Scientist: The target is a GyrI-like small molecule binding domain-containing protein from the Terrabacteria group.

Target sequence: MEFLTIEEGLCVQCMHIGPFDDEPGTIARMDQYLLENGYENDFSKERFHHEIYLSDARRVAPEKWRTVIRHPIK

Starting nanobody, numbered sequentially: DVQLVESGGGLVQPGGSLRLSCAASGFTFSSYTMGWFRQAPGKEREFIGAINRSGTSRWYAYSEKGRFTISRDNSKNTLYLQMNSLRPEDTAVYYCAADDGEDPRFGFYAYWGQGTLVTVSS

Folding the sequences together gives this model.
Amino acid sequence: MEFLTIEEGLCVQCMHIGPFDDEPGTIARMDQYLLENGYENDFSKERFHHEIYLSDARRVAPEKWRTVIRHPIK
Amino acid sequence: DVQLVESGGGLVQPGGSLRLSCAASGFTFSSYTMGWFRQAPGKEREFIGAINRSGTSRWYAYSEKGRFTISRDNSKNTLYLQMNSLRPEDTAVYYCAADDGEDPRFGFYAYWGQGTLVTVSS
């Protein structure tokens, strides 16, 4: 086990289940959450769209893939 | 001696696709985080995205999300950039770069390739 300290600032994240082409739907839900709670996206040249791939594509069918999508917010 | 060699650049029509490769040698590729950058003539170098050592975390400049995909194959010491739906403004020299930290977003990229030219034009 290795400890790593990462300072990402405030973010929103959501688990996306399914093929990558369906991510726009998940992103729309994340954006709606921001609107309803008074946050804004904070993309810049130092704050990015981040994906964390939790599924082994060799073993898992695309409709069951699990990907964390994380967006910077302010 | 560390080497990063980009390949796969060329002339492509708008709407087309290209896959760039970055072949690495002279270091333990799987211990490095990697980034893709580009520089159009007369512009500052622009961050495209980055990938951690295992490939499980990938970061993209938001303007490029959905068109570009970064991947790596540690068994072949190779980093990839799949570019789809190419536009004339994607015309640039594309560079790969290596950083020995855990988080390539804040890395000091000590090693750089010489670049491969991508031209998007009819």
């Amino acid at each position: 086990m290795e400890f790593l300290t990462i300072e990402e600032g405030l973010c929103v994240q959501c688990m996306h289940i399914g093929p990558f082409d369906d991510e726009p739907g998940t992103i729309a839900r994340m954006d709606q959450y921001l609107l309803e709670n008074g946050y804004e996206n904070d993309f810049s040249k130092e704050r990015f769209h981040h994906e964390i791939y939790l599924s082994d594509a060799r073993r898992v069918a695309p409709e069951k893939w699990r990907t964390v999508i994380r967006h910077p917010i302010k | 001696d560390v080497q990063l060699v980009e390949s796969g650049g060329g002339l492509v029509q708008p709407g087309g696709s290209l896959r760039l490769s970055c072949a690495a040698s002279g270091f333990t590729f799987s211990s490095y985080t990697m980034g893709w950058f580009r520089q159009a003539p007369g512009k500052e170098r622009e961050f495209i995205g980055a990938i951690n050592r295992s490939g499980t975390s990938r970061w993209y400049a938001y303007s490029e999300k959905g068109r570009f995909t970064i991947s790596r194959d540690n068994s072949k010491n190779t980093l990839y950039l799949q570019m789809n739906s190419l536009r004339p403004e994607d015309t640039a020299v594309y560079y790969c770069a290596a950083d020995d930290g855990e988080d390539p977003r804040f890395g000091f990229y000590a090693y750089w390739g010489q670049g491969t030219l991508v031209t998007v034009s009819s």

Colleague: All structures and binding effects here are predicted from modelled interfaces, not measured.

Scientist: What does T56S do in the binder's CDR2?

Colleague: Computed binding goes down, so the starting design remains our template. T56 makes a backbone hydrogen bond with target Y53, while the variant has no reliable pose. Serine has the same backbone, so that bond alone doesn't explain the loss.

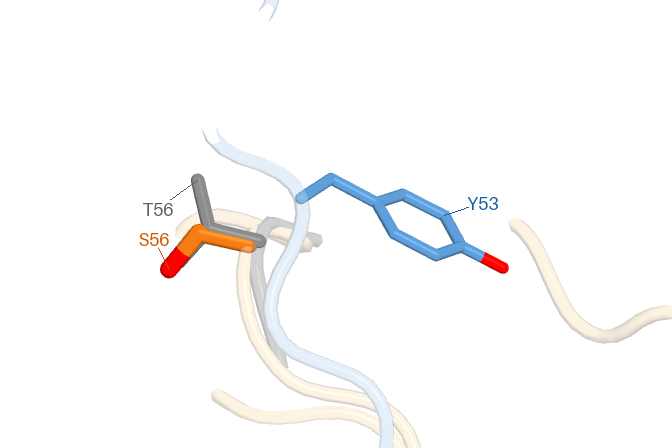
T56S beside target Y53, with the old side chain gray, the new one orange and the target blue. These views use one predicted model apiece and draw its polar contacts as dashes; only those that persist from model to model count as bonds in the text.

Scientist: And T33L+S57N+R105K, one in each CDR?

Colleague: The calculation favors it, and it becomes the template. Binder N57 keeps serine's hydrogen bond and packing with target H50 and also reaches target I52. At 105, a salt bridge to target E8 and packing on F48 give way to a hydrogen bond with the target's E7 backbone and contact with E46. Neither residue at 33 makes a lasting contact. No single mutation can take the credit.

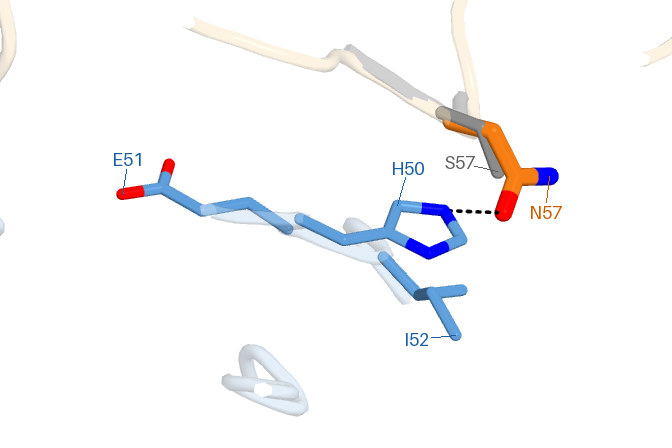
S57N with target H50, E51 and I52.

Scientist: What about P104Y in CDR3?

Colleague: It is strongly disfavored. The proline only grazes target F48, and the tyrosine variant cannot be placed with confidence. Proline may hold the loop in a useful shape, or the aromatic ring may be too bulky.

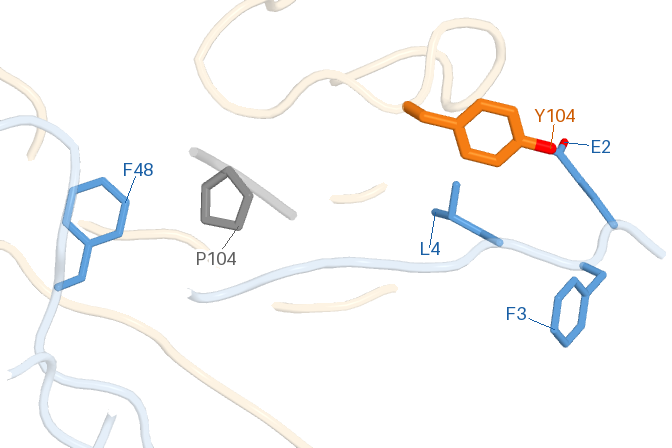
P104Y laid onto the template's pose, near target E2, F3, L4 and F48.

Scientist: How does R58N fare in CDR2?

Colleague: Computed binding drops sharply, with no dependable pose. Binder R58 pairs its backbone with target E51 and lies against target Y53. Asparagine is probably too short to cover that ring, and it removes a positive charge near the glutamate.

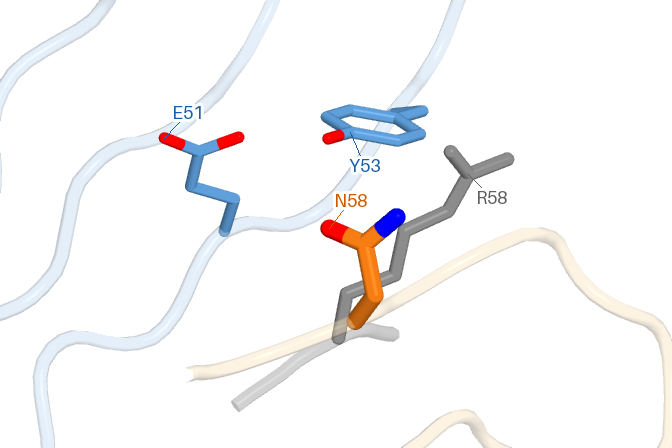
R58N on the template's pose, with target E51 and Y53.

Scientist: And T56S+R58K?

Colleague: The pair is disfavored. The template holds target Y53 and E51 through these positions, but the variant's placement is uncertain. T56S was already unfavorable alone, so this says little about lysine.

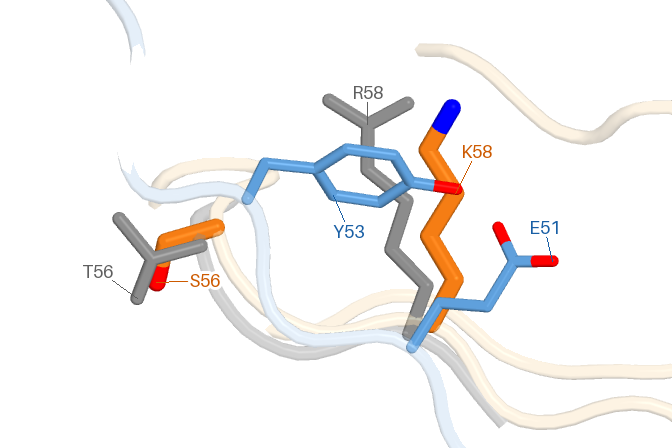
T56S+R58K beside target E51 and Y53.

Scientist: What happens with G55L+R58A+K105T?

Colleague: Computed binding falls steeply, and no clear pose emerges. In the template, G55 brushes target Y53, R58 rests on it, and K105 reaches target E7 and E46. Shortening 58 is a plausible cause, given R58N, but the other mutations may contribute.

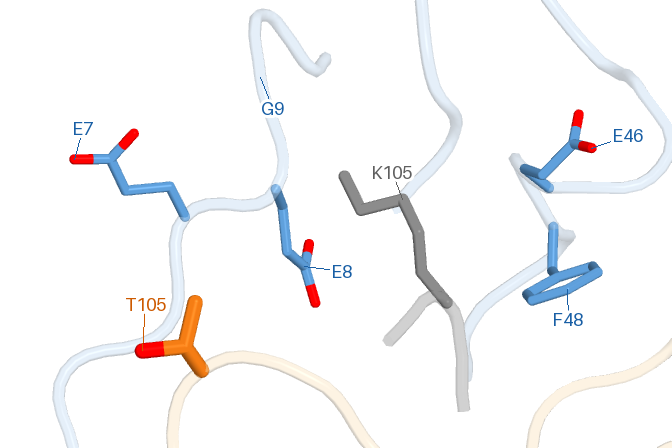
K105T on the template's pose, near target E7, E8, E46 and F48.

Scientist: What about D103M+P104L in CDR3?

Colleague: The calculation strongly disfavors it and leaves the pose unresolved. Binder D103 lightly touches target I6 and E7, as P104 does target F48. Larger hydrophobic side chains bring no evident reward, and losing proline may again disturb the loop.

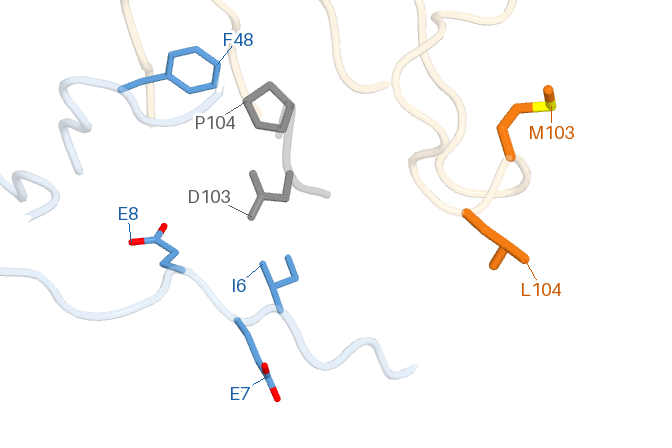
D103M+P104L on the template's pose, near target I6, E7, E8 and F48.

Scientist: And N57Y in CDR2?

Colleague: Computed binding goes far down. Asparagine hydrogen-bonds to target H50 while fitting against it and I52, whereas the tyrosine variant has no trustworthy pose. The site seems to suit a compact polar group better than a large ring.

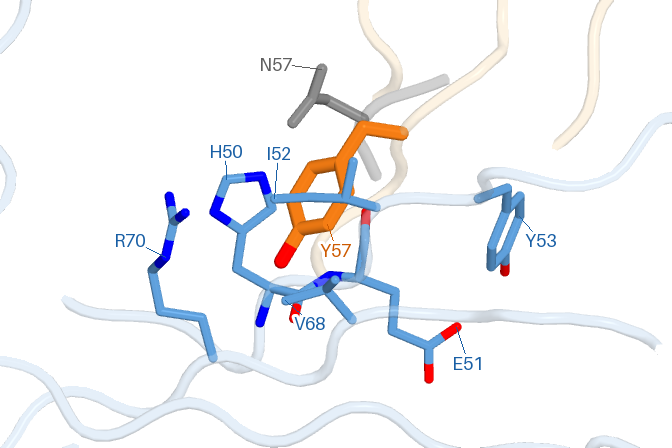
N57Y on the template's pose, among target H50, I52, V68 and R70.

Scientist: What does R58H do?

Colleague: It is disfavored, though less severely than R58N. The model is too uncertain to show whether the contacts with target E51 and Y53 survive. Histidine offers a ring, but is shorter than arginine and mostly neutral, which may make it an incomplete substitute.

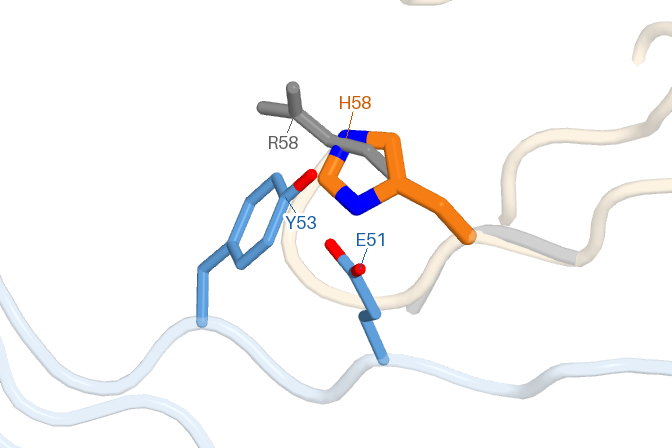
R58H on the template's pose, beside target E51 and Y53.

Scientist: And G55R+R58K?

Colleague: Computed binding goes up, making this the new template. Binder K58 preserves the backbone bond to target E51 and the packing on Y53, consistent with a preference for a long, positive side chain. R55, like glycine, only skims target Y53. Elsewhere, binder Y62 gains contact with target H49, and binder E102 leaves target L4. These contacts don't clearly explain the gain, and neither mutation is isolated.

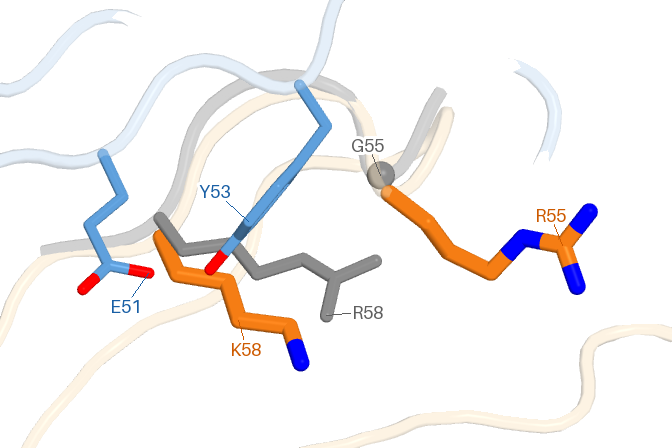
G55R+R58K with target E51 and Y53.

Scientist: How does R55G+N57S+Y109F fare?

Colleague: It is heavily disfavored, with no convincing pose. Serine may lose asparagine's reach to target I52. Binder R55 hardly meets the target, and Y109 in CDR3 has no stable contact, so any effect of theirs may be indirect.

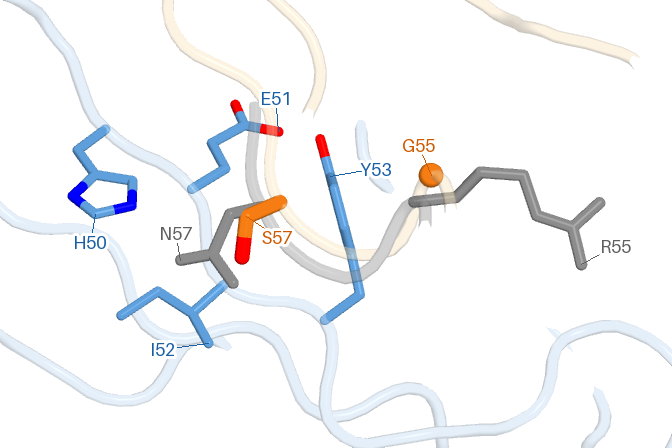
R55G+N57S on the template's pose, near target H50, E51, I52 and Y53.

Scientist: What about T56S+N57S+K105R?

Colleague: Computed binding declines. Binder S56 retains the backbone bond to target Y53. S57 still hydrogen-bonds to target H50, but packs there instead of on I52. R105 adds target E8 and F48 to the E46 contact. Touching more of the target at 105 does not make the combination better.

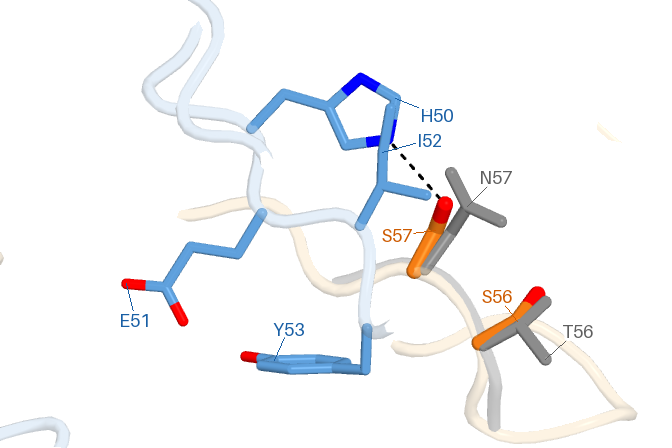
T56S+N57S with target H50, E51, I52 and Y53.

Scientist: And W59S+P104Y+K105R?

Colleague: That is strongly disfavored and cannot be placed reliably. In the template, W59 of CDR2 lies against target F48 and H50 and hydrogen-bonds to the latter, while P104 meets target F48 and K105 target E46. Serine cannot replace the broad indole surface, but P104Y was damaging alone, so the blame is unclear.

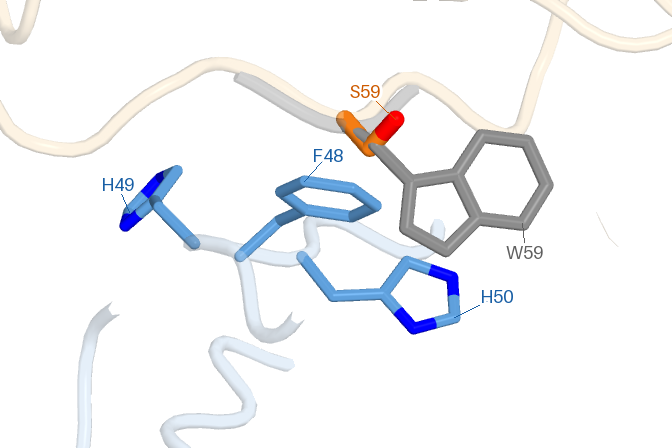
W59S on the template's pose, beside target F48, H49 and H50.

Scientist: What happens with K58Q+P104M+K105L?

Colleague: Computed binding drops a long way, leaving the pose in doubt. The old side chains rest on target Y53, F48 and E46, respectively. The variant loses both proline and positive charges near target glutamates, and either could matter.

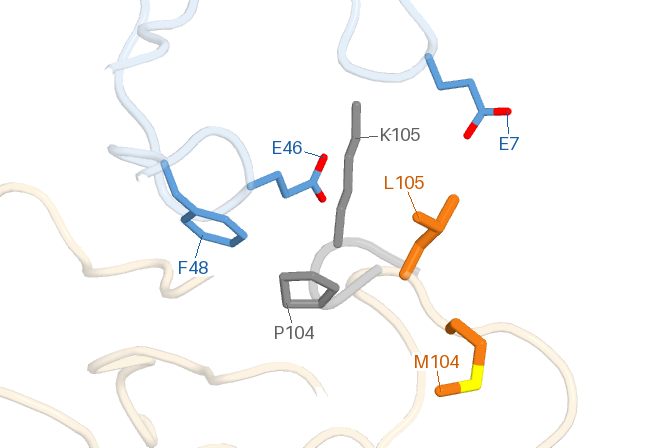
P104M+K105L on the template's pose, near target E7, E46 and F48.

Scientist: And K105E alone?

Colleague: The calculation disfavors it. Residue 105 moves from target E46 to I6, and binder P104 loses target F48. In the framework, F37 and F47 gain target L4, and R45 forms a salt bridge with target E2. Repulsion from target E7, E8 and E46 may outweigh those additions.

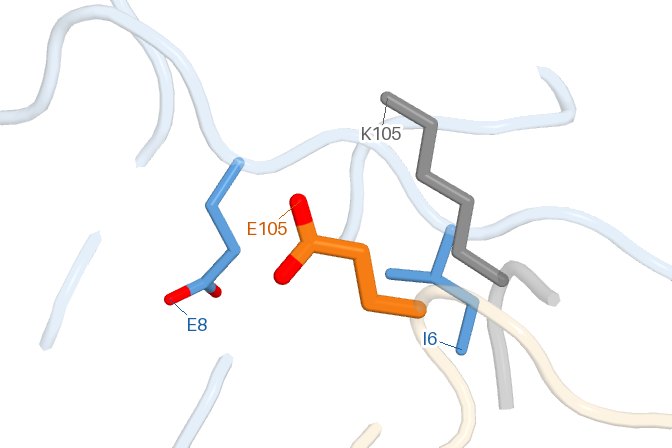
K105E near target I6 and E8, with the old binder laid onto the new pose.

Scientist: What does D103N do?

Colleague: Computed binding rises, and the mutation is kept. Neither side chain holds a steady contact with the target. However, binder N52 and R53 now engage target E2, while binder P104 loses target F48. Removing a negative charge near an acidic surface, with little change in size, may ease repulsion or let the loop settle differently.

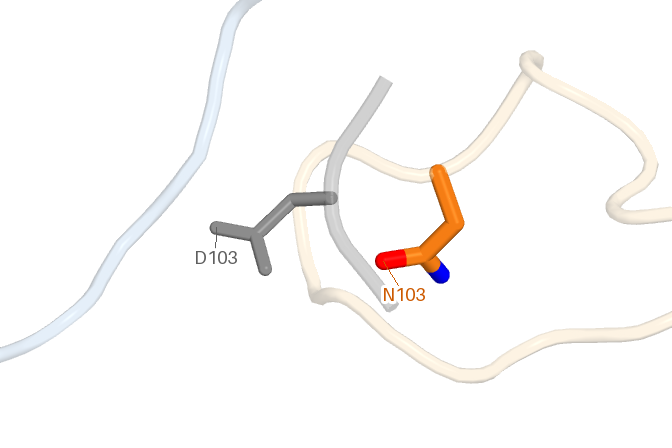
D103N with the old binder laid onto the new pose and no target residue close enough to draw.

Scientist: Which design comes out best overall?

Colleague: The one carrying T33L+G55R+S57N+R58K+D103N+R105K. Its computed binding is far above the start's, and its modelled interface is moderately confident.

Final sequence: DVQLVESGGGLVQPGGSLRLSCAASGFTFSSYLMGWFRQAPGKEREFIGAINRSRTNKWYAYSEKGRFTISRDNSKNTLYLQMNSLRPEDTAVYYCAADDGENPKFGFYAYWGQGTLVTVSS

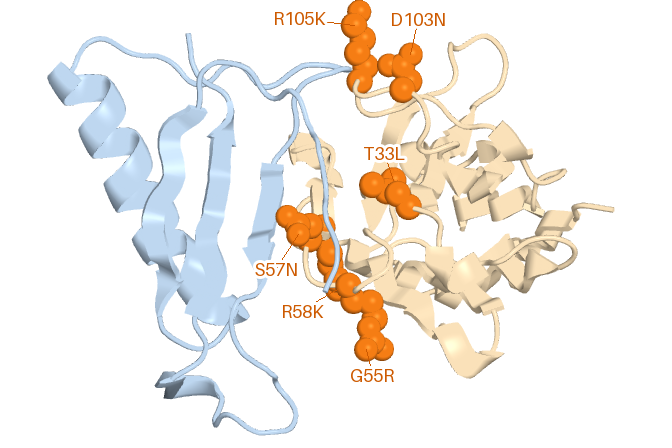
The final complex, with the target pale blue, the binder pale orange and the changed side chains as orange spheres.

Scientist: So what does this target want from a binder?

Colleague: The predictions favor backbone pairing of binder T56, K58 and Y60 with target Y53, E51 and H49. Along that stretch they prefer threonine at 56, compact polar asparagine at 57, and a long, positive side chain at 58. Binder W59 covers target L4, I6, F48 and H50, and binder F47 and F106 join it around F48, while Y62 meets target F43 and H49. At the edges, binder N52, R53 and S54 engage target E2, and binder K65 and E44 form salt bridges with target E23 and K45.

In CDR3, they favor neutral asparagine over aspartate at 103, proline at 104, and lysine over glutamate at 105. They argue against a bulky ring at 57, shorter side chains at 58, large replacements for that proline, and negative charge facing the target's acidic loops.